# A minibinder against a DUF6265 protein, substitution by substitution

Our starting design is a minibinder with a short strand, three helices and a tail, lying across the strands of its target, a DUF6265 domain-containing protein from the Bacteroidota/Chlorobiota group.

The target: MIKKIAPLSILLFVSISLNAQAPDPALPELAWLTGYWTSTEDGTTIEELWTNGAGYMMLGVHRDVNENGRSSFEYLRIMRTREGIVYVASPGGKLGTTFTMIENIDQKVVFENLDHDFPQRIIYSRSGDTLTARIEDESGEKSMEWVWTKTKPKF

The starting binder: SKKKVNGFTAEEMKKLARKHIEDHADTDGNPEDDKELMDEVNSLSDDEEEKILKLAKKMMFTLVW

A model of the two together, with the target as the first chain:
């Protein structure tokens, strides 16, 4: 006589649909970064502009303008790829350098490229209307940091 | 031994500033401005670490390499 009541005969299929959700093309996990961000330090105005997410992409630009009217810019984008979310930076619109997102929690995002000389990490964090960017090497010993305030564009 | 500010020596900061000027040379469209910036970087002695850092931060905030 078989005495065991087949303790593993019960199959539960109800939960299999929870694992696969297509990424949202609006990149809502980074929507807090969208906006026009400005600061003035020692007569230099620094600006960063980020569009909303659409088509798996946020477009960005950084510009600095000193008191003498000289300026520079960096063309930026954040994109979803098959390998994850990446940050691409093109100083002066030239060849881009790609950093991979390794952390995104509580309005802090970390992008990393350990094959790059400097920086190896680009870190954005937001608190209220204050945005902070930090760039650093892998050890964190070499770093620079900037702070902006969210600003209503005049355009 | 070299003094460091934010983990950089003066020599390291000058190298980054020069690279920034070179990378952005076509964006301002003014070669004389690039020369003035390069001359400013090169005029700072290595013991002026905080001035070098200030200049580099103004030029290199979004410099990603």
């Amino acid at each position: 006589m078989i005495k065991k009541i087949a303790p593993l005969s019960i199959l539960l299929f109800v939960s299999i649909s929870l694992n696969a959700q297509a990424p949202d093309p609006a990149l809502p996990e980074l929507a807090w970064l969208t906006g026009y961000w400005t600061s003035t330090e020692d007569g230099t105005t620094i600006e960063e502009l980020w569009t909303n997410g659409a088509g798996y992409m946020m477009l960005g630009v950084h510009r600095d303008v000193n008191e003498n009217g000289r300026s520079s810019f960096e063309y930026l984008r954040i994109m979803r790829t098959r390998e994850g979310i990446v940050y691409v930076a093109s100083p002066g619109g030239k060849l881009g350098t790609t950093f991979t997102m390794i952390e995104n929690i509580d309005q802090k995002v970390v992008f990393e490229n350990l094959d790059h000389d400097f920086p190896q990490r680009i870190i954005y964090s937001r608190s209220g209307d204050t945005l902070t960017a930090r760039i650093e090497d892998e050890s964190g010993e070499k770093s620079m940091e900037w702070v902006w305030t969210k600003t209503k564009p005049k355009f | 031994s070299k003094k460091k500010v934010n983990g950089f020596t003066a020599e390291e900061m000058k190298k980054l500033a020069r690279k920034h000027i070179e990378d952005h040379a076509d964006t301002d469209g003014n070669p004389e401005d690039d020369k003035e910036l390069m001359d400013e970087v090169n005029s700072l002695s290595d013991d002026e670490e905080e001035k070098i850092l200030k200049l580099a931060k103004k030029m290199m905030f979004t410099l990603v390499w």

The binder's strand pairs with target Ser143, its Phe8 rests beside target Met144, and its tail reaches from target Trp146 to His116. Every structure and binding change we discuss is computed, and none has been checked by measurement.

## p.Lys58Arg

We begin in the binder's third helix, where Lys58, which only grazes target Thr44 and Asp64, becomes arginine. The modelled interface is plausibly as stable as before. Arginine keeps the charge and the same glancing contacts, which probably explains the tie. We keep the starting design.

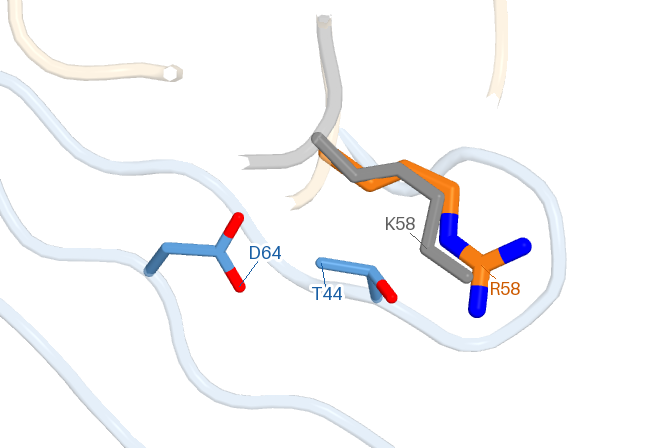
Here is p.Lys58Arg near target Thr44 and Asp64, with the old side chain gray, the new one orange and target residues blue. Here and below, any dashes link polar atoms that lie close in one sampled model; the text follows the consensus of the predictions, so the two can differ.

## p.Phe8Glu and p.Leu37Tyr

Binder Phe8, in a loop, lies against target Phe118, Lys142, Ser143 and Met144, while Leu37, in the binder's second helix, brushes target Arg70. Predicted affinity declines steeply with these substitutions. The variant cannot be placed reliably, so we have no new contacts to read. Trading a packed ring for a charge may be costly, but this trial cannot separate the two changes. We keep neither.

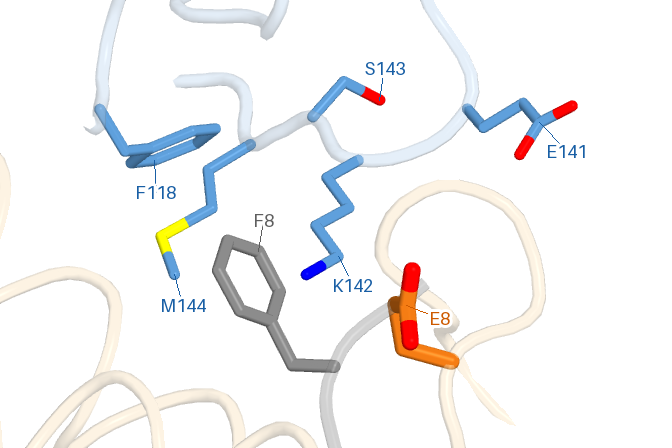
We see p.Phe8Glu beside target Phe118, Lys142 and Met144.

## p.Lys2Asn, p.Asp28Ser and p.Asp33Ala

On the binder, Lys2 has no steady partner, loop residue Asp28 skims target Ser71, and second-helix Asp33 leans on target Arg70. Following these substitutions, the complex shows improved predicted binding. Binder Ser28 makes backbone hydrogen bonds with target Ser71, Ala33 meets target Asn68 and Arg70, and Asn2 remains unengaged. Smaller, neutral side chains may let this stretch settle closer, though no single change can take the credit. All three carry forward.

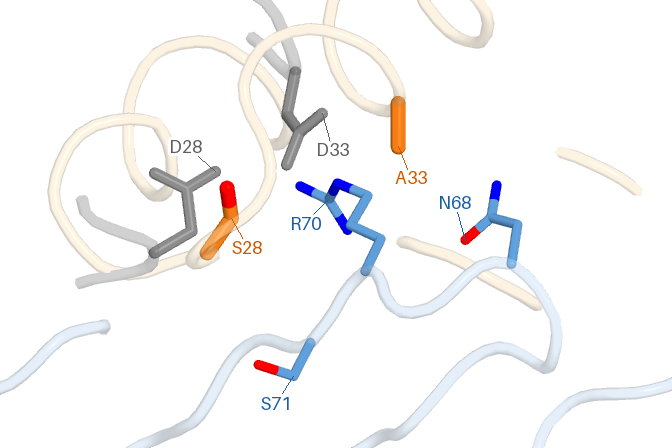
Here p.Asp28Ser and p.Asp33Ala appear with target Asn68, Arg70 and Ser71.

## p.Phe8Leu, p.Met60Glu and p.Leu63Phe

Binder Phe8 covers the patch around target Phe118. In the binder's tail, Met60 lightly touches target Met144 and Trp146, and the Leu63 backbone bonds to target Glu74. We would expect this variant to bind about as tightly as the best design so far. Binder Leu8 loses target Phe118 and Ser143, Glu60 meets target Asp64, and Phe63 reaches a broad patch including target Leu76, Tyr124 and Trp146. Gains and losses may cancel, and nothing carries forward.

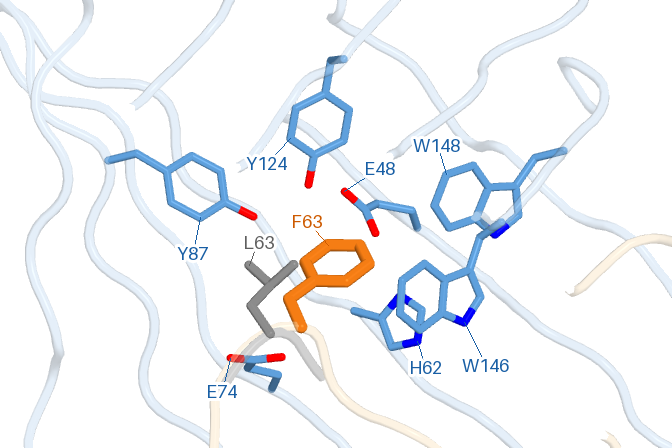
This is p.Leu63Phe among target Glu74, Tyr124 and Trp146.

## p.Asn6Glu

Asn6, in the binder's strand, holds target Ser143 through both backbone and side chain. The model suggests that glutamate leaves affinity far higher than before. Only the backbone pairing survives here, but binder Lys4 now pairs with target Glu145, and binder Val5 rests on target Met144. Better strand pairing may outweigh the bonds lost from binder Gly7 and Lys57. We keep the glutamate.

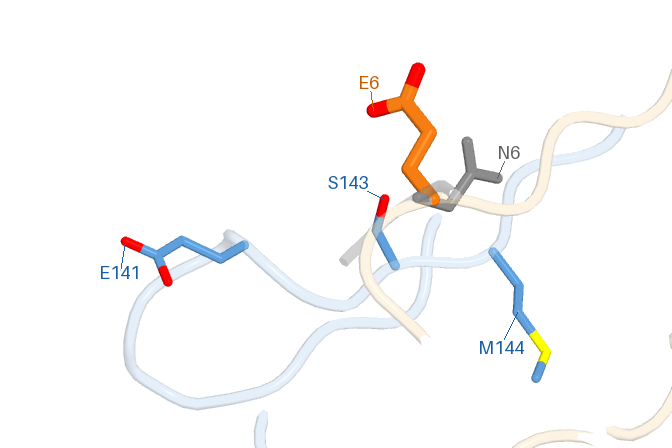
We see p.Asn6Glu alongside target Glu141, Ser143 and Met144.

## p.Phe8Leu

Now binder Phe8, still against target Phe118, Lys142, Ser143 and Met144, becomes leucine on its own. The modelled interface is plausibly less stable. Leucine retains only target Lys142 and Met144, suggesting that a hydrophobic side chain needs the ring's breadth to span this patch. Phenylalanine stays.

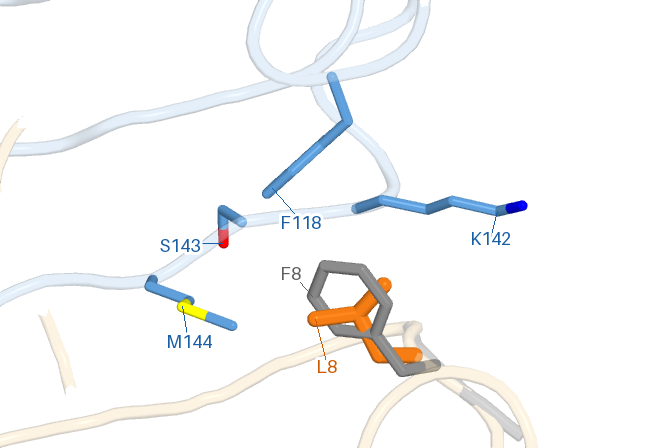
Here p.Phe8Leu faces target Phe118, Lys142, Ser143 and Met144.

## p.His24Leu, p.Met60Trp and p.Leu63Ser

His24, in the binder's first helix, touches target Ser72 and Pro91. Binder Met60 touches target Met144, and Leu63 sits against target His62 and Trp146 while bonding to Glu74. The affinity prediction is a decline from the best design so far. Binder Trp60 finds broad contact, including target Trp146 and Trp148, but Leu24 and Ser63 each touch only target Pro91. Losing the tail's leucine anchor is one possible cause. We set all three aside.

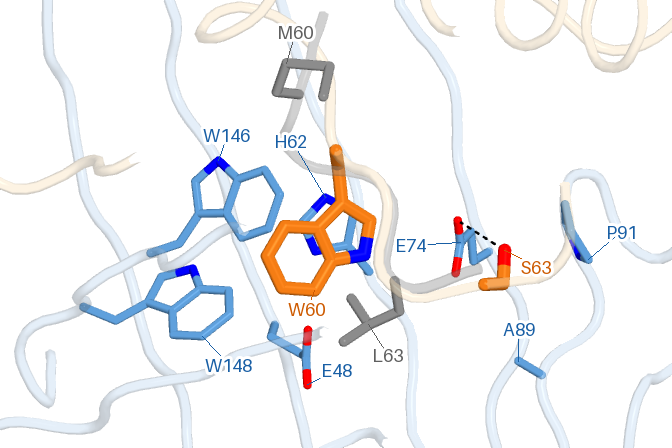
This view shows p.Leu63Ser and p.Met60Trp with target His62, Glu74, Pro91 and Trp146.

## p.Val5Phe, p.Gly7Tyr and p.Val64Ser

Binder Val5 rests on target Met144, and Gly7 grazes target Glu141 and Lys142. In the binder's tail, Val64 bonds to target Glu74 and nestles among target Ala89, Pro91, Phe99, His116 and Pro119. Following these substitutions, predicted binding is severely impaired, and no trustworthy arrangement emerges. Added bulk might disturb the strand, or serine might suit valine's largely nonpolar pocket poorly. We cannot tell which, and keep none.

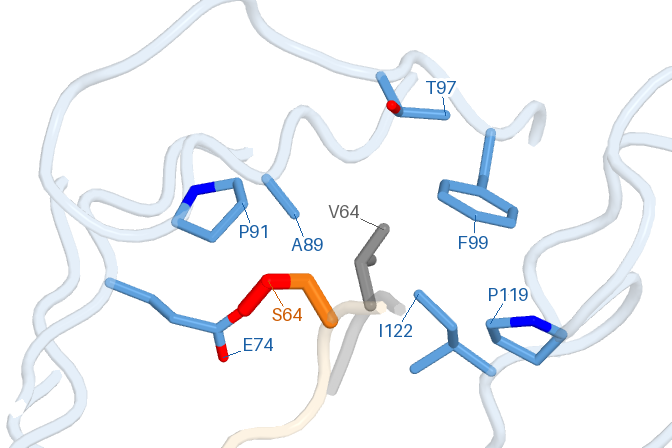
We see p.Val64Ser among target Ala89, Pro91, Phe99 and Pro119.

## p.Ala33Gln and p.Leu63Ile

Binder Ala33 now only brushes target Asn68 and Arg70, while Leu63 holds target His62, Glu74 and Trp146. We would expect this variant to bind about as tightly as the best design so far. Binder Gln33 adds a hydrogen bond to target Asn66, and Ile63 keeps leucine's partners while reaching target Tyr87 and Ile122. Isoleucine seems a reasonable hydrophobic stand-in, but the extra contacts bring no evident gain. Neither is retained.

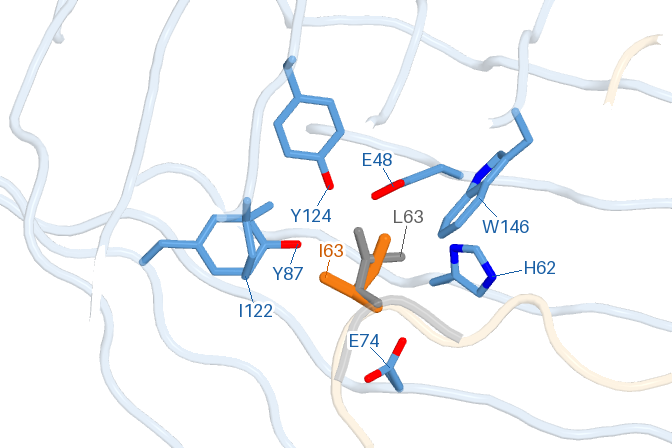
Here is p.Leu63Ile with target His62, Tyr87, Ile122 and Trp146.

## p.Asp23Thr and p.Phe61Leu

The backbone of binder Asp23, in the first helix, bonds to target Lys94. Phe61, in the binder's tail, bonds to target His62 and lies against target Thr44, Ile46 and Asp64. The model suggests that these substitutions leave affinity about where it was. Binder Thr23 adds target Pro91, and Leu61 gives up target Thr44 and Ile46. Both backbone bonds persist, so the ring may be dispensable. We keep neither change.

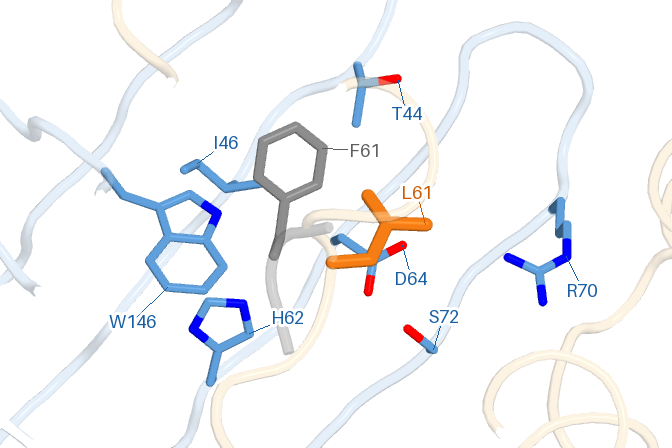
This is p.Phe61Leu near target Thr44, Ile46, His62 and Asp64.

## p.Leu37Tyr and p.Phe61Met

Binder Leu37 leans on target Arg70, and Phe61 has the partners we just met. After these substitutions, the modelled interface is plausibly more stable. Binder Tyr37 keeps target Arg70 and hydrogen-bonds to Asn68. Binder Met61 keeps its backbone bond and lies along target Asp64, Arg70, Ser71 and Ser72. Tyrosine's hydroxyl may suit this polar edge, and methionine's flexibility may help, though neither is isolated. Both carry forward. Tyrosine's presence here also hints that p.Phe8Glu drove the earlier loss.

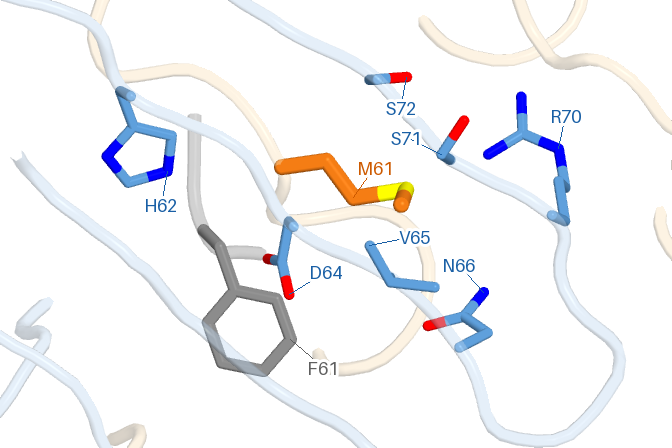
We see p.Phe61Met beside target Asp64, Arg70, Ser71 and Ser72.

## p.Met59Trp

Met59, in the binder's third helix, rests against target Arg70. With tryptophan, predicted affinity declines from the best design so far. The new ring finds no lasting partner, and binder His20 loses its hydrogen bonds to target Arg70 and Ser72. Tryptophan is perhaps too bulky to take methionine's place, so methionine stays.

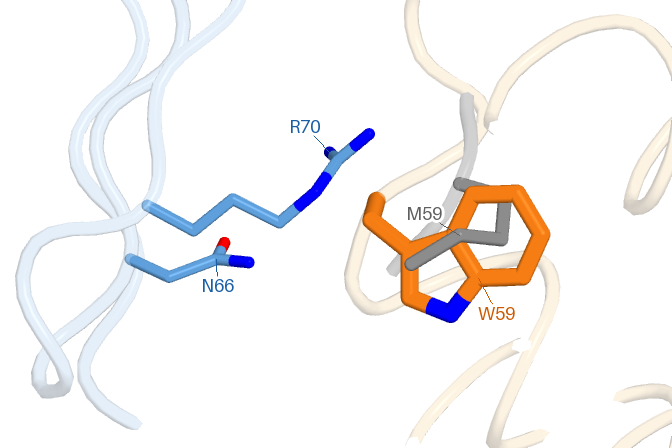
Here p.Met59Trp appears with target Asn66 and Arg70.

## p.Asn30Thr

Asn30, in a binder loop, bonds to the backbone of target Asn68 and touches Arg70. Following this substitution, the complex shows essentially unchanged predicted binding. Threonine keeps target Arg70 and bonds to the backbone of target Ser71 instead, while binder Ser28 loses its backbone pairing there. This looks like an even exchange, and we keep asparagine.

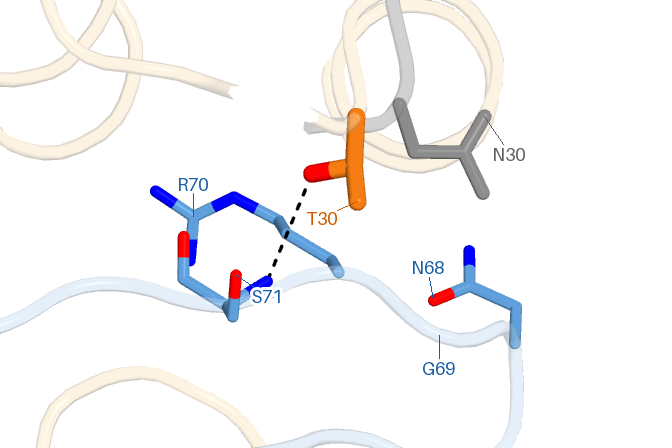
This is p.Asn30Thr alongside target Asn68, Arg70 and Ser71.

## p.Thr27Lys and p.Met60Arg

Binder Thr27, in a loop, touches target Phe73, and Met60 lies on target Met144, Glu145 and Trp146. We would expect this variant to bind far more weakly than the best design so far. Yet binder Lys27 adds target Gly92, and Arg60 gains a salt bridge to target Glu48 and a hydrogen bond to His62. Those gains do not explain the result. Burying a charge may be costly, as may the loss of the salt bridge between binder Lys3 and target Asp64. We keep neither.

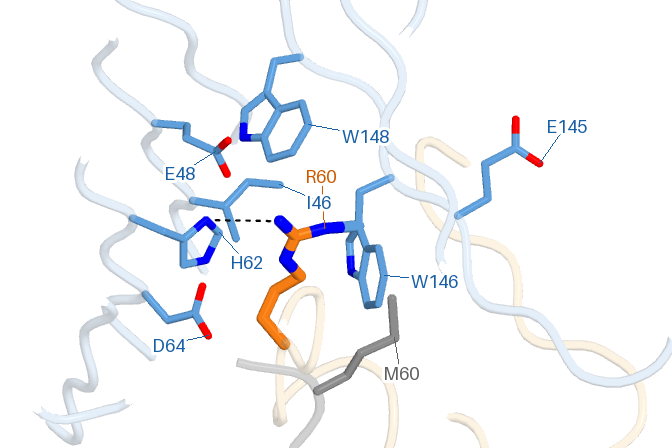
We see p.Met60Arg among target Glu48, His62, Asp64 and Trp146.

## p.Met59Ile, p.Thr62Gly and p.Leu63Lys

On the binder, Met59 touches target Arg70, Thr62 touches target Glu74 and Pro91, and Leu63 sits among target His62, Glu74, Ile135 and Trp146. The model suggests that these substitutions leave affinity lower than before. Binder Ile59 bonds through its backbone to target Arg70, Gly62 makes only faint contacts, and Lys63 retains just target Trp146. As with serine, a polar replacement for the leucine may loosen the tail, though the other changes could contribute. None carries forward.

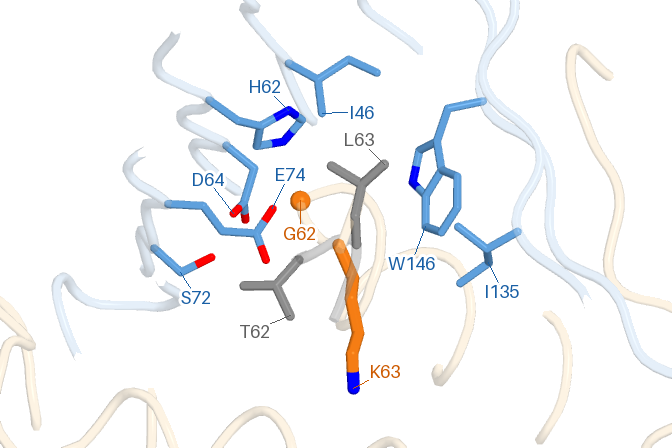
Here are p.Leu63Lys and p.Thr62Gly with target His62, Glu74, Ile135 and Trp146.

## p.Asp23Ile, p.Met61Gly and p.Trp65Gln

Binder Asp23 bonds to target Lys94, Met61 bonds to target His62 and lies beside target Asp64 and Ser72, and terminal Trp65 engages target His116, Phe118 and Met144. The modelled interface afterward is plausibly as stable as before. Binder Ile23 keeps its bond and adds target Pro91, Gly61 makes little contact, and Gln65 touches only target His116. The thinner tail contacts do not explain a tie, so opposing effects may be hidden. The best design so far stands.

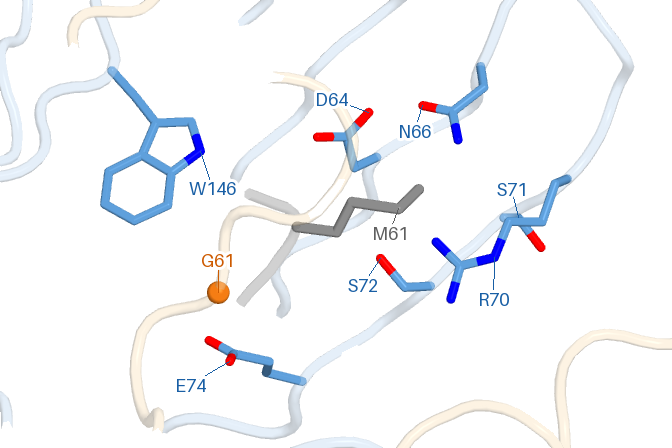
This view shows p.Met61Gly with target Asp64, Ser72, Glu74 and Trp146.

## p.Met61Gly

Now we take the glycine alone, removing the binder side chain that lies along target Asp64, Arg70, Ser71 and Ser72. The affinity prediction is an improvement over the best design so far. Binder Gly61 bonds through its backbone to target Asp64, while binder Val5 regains target Met144 and His24 regains target Ser72. Glycine's freedom may let the tail settle more comfortably, a benefit apparently offset by its companions in the previous trial. We keep it.

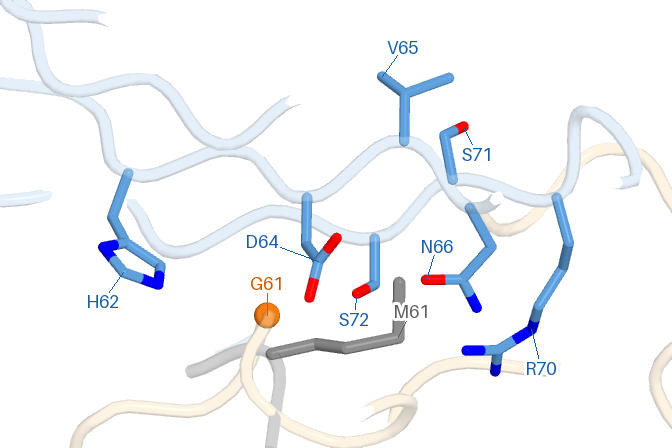
We see p.Met61Gly near target His62, Asp64, Arg70 and Ser72.

## p.Glu6His

Binder Glu6 pairs backbone to backbone with target Ser143. Following the change to histidine, the complex shows about the same predicted binding, and the pairing persists. Negative charge is therefore unlikely to explain glutamate's advantage. Both residues may simply suit a strand better than asparagine does. Glutamate stays.

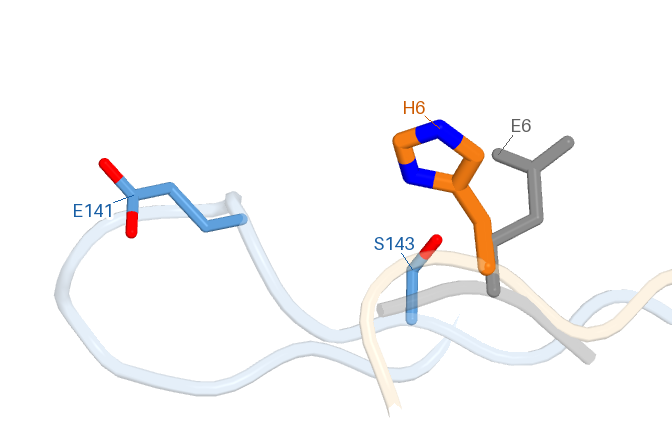
Here is p.Glu6His beside target Glu141 and Ser143.

## What this target wants from a binder

The best design overall carries p.Lys2Asn, p.Asn6Glu, p.Asp28Ser, p.Asp33Ala, p.Leu37Tyr and p.Phe61Gly. It is predicted to bind far better than the start, with a confidently modelled interface.

Its sequence: SNKKVEGFTAEEMKKLARKHIEDHADTSGNPEADKEYMDEVNSLSDDEEEKILKLAKKMMGTLVW

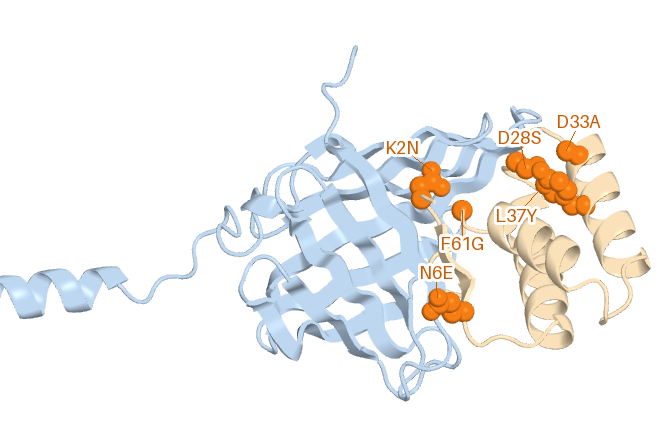
The whole final complex shows the target in pale blue and the binder in pale orange, with side chains that differ from the start as orange spheres.

At the binder's front end, the predictions favor a strand paired with target Ser143 and Glu145, with glutamate or histidine at position 6 rather than asparagine. Just beyond it, they prefer phenylalanine to leucine at position 8, spanning target Phe118 and Met144.

Around target Asn68, Arg70 and Ser71, they favor small, neutral residues at binder positions 28 and 33 and tyrosine at 37, although that evidence comes from grouped substitutions.

In the binder's tail, they favor glycine at 61 amid hydrophobic anchors: Met60 and Leu63 against target Trp146, and Val64 against target Phe99 and Pro119. They disfavor tryptophan at binder position 59 and, less certainly because other changes came along, glutamate at 8, arginine at 60 and polar residues at 63 or 64. Above all, they favor backbone pairing and side chains that fit, since adding contacts alone does not reliably raise predicted affinity.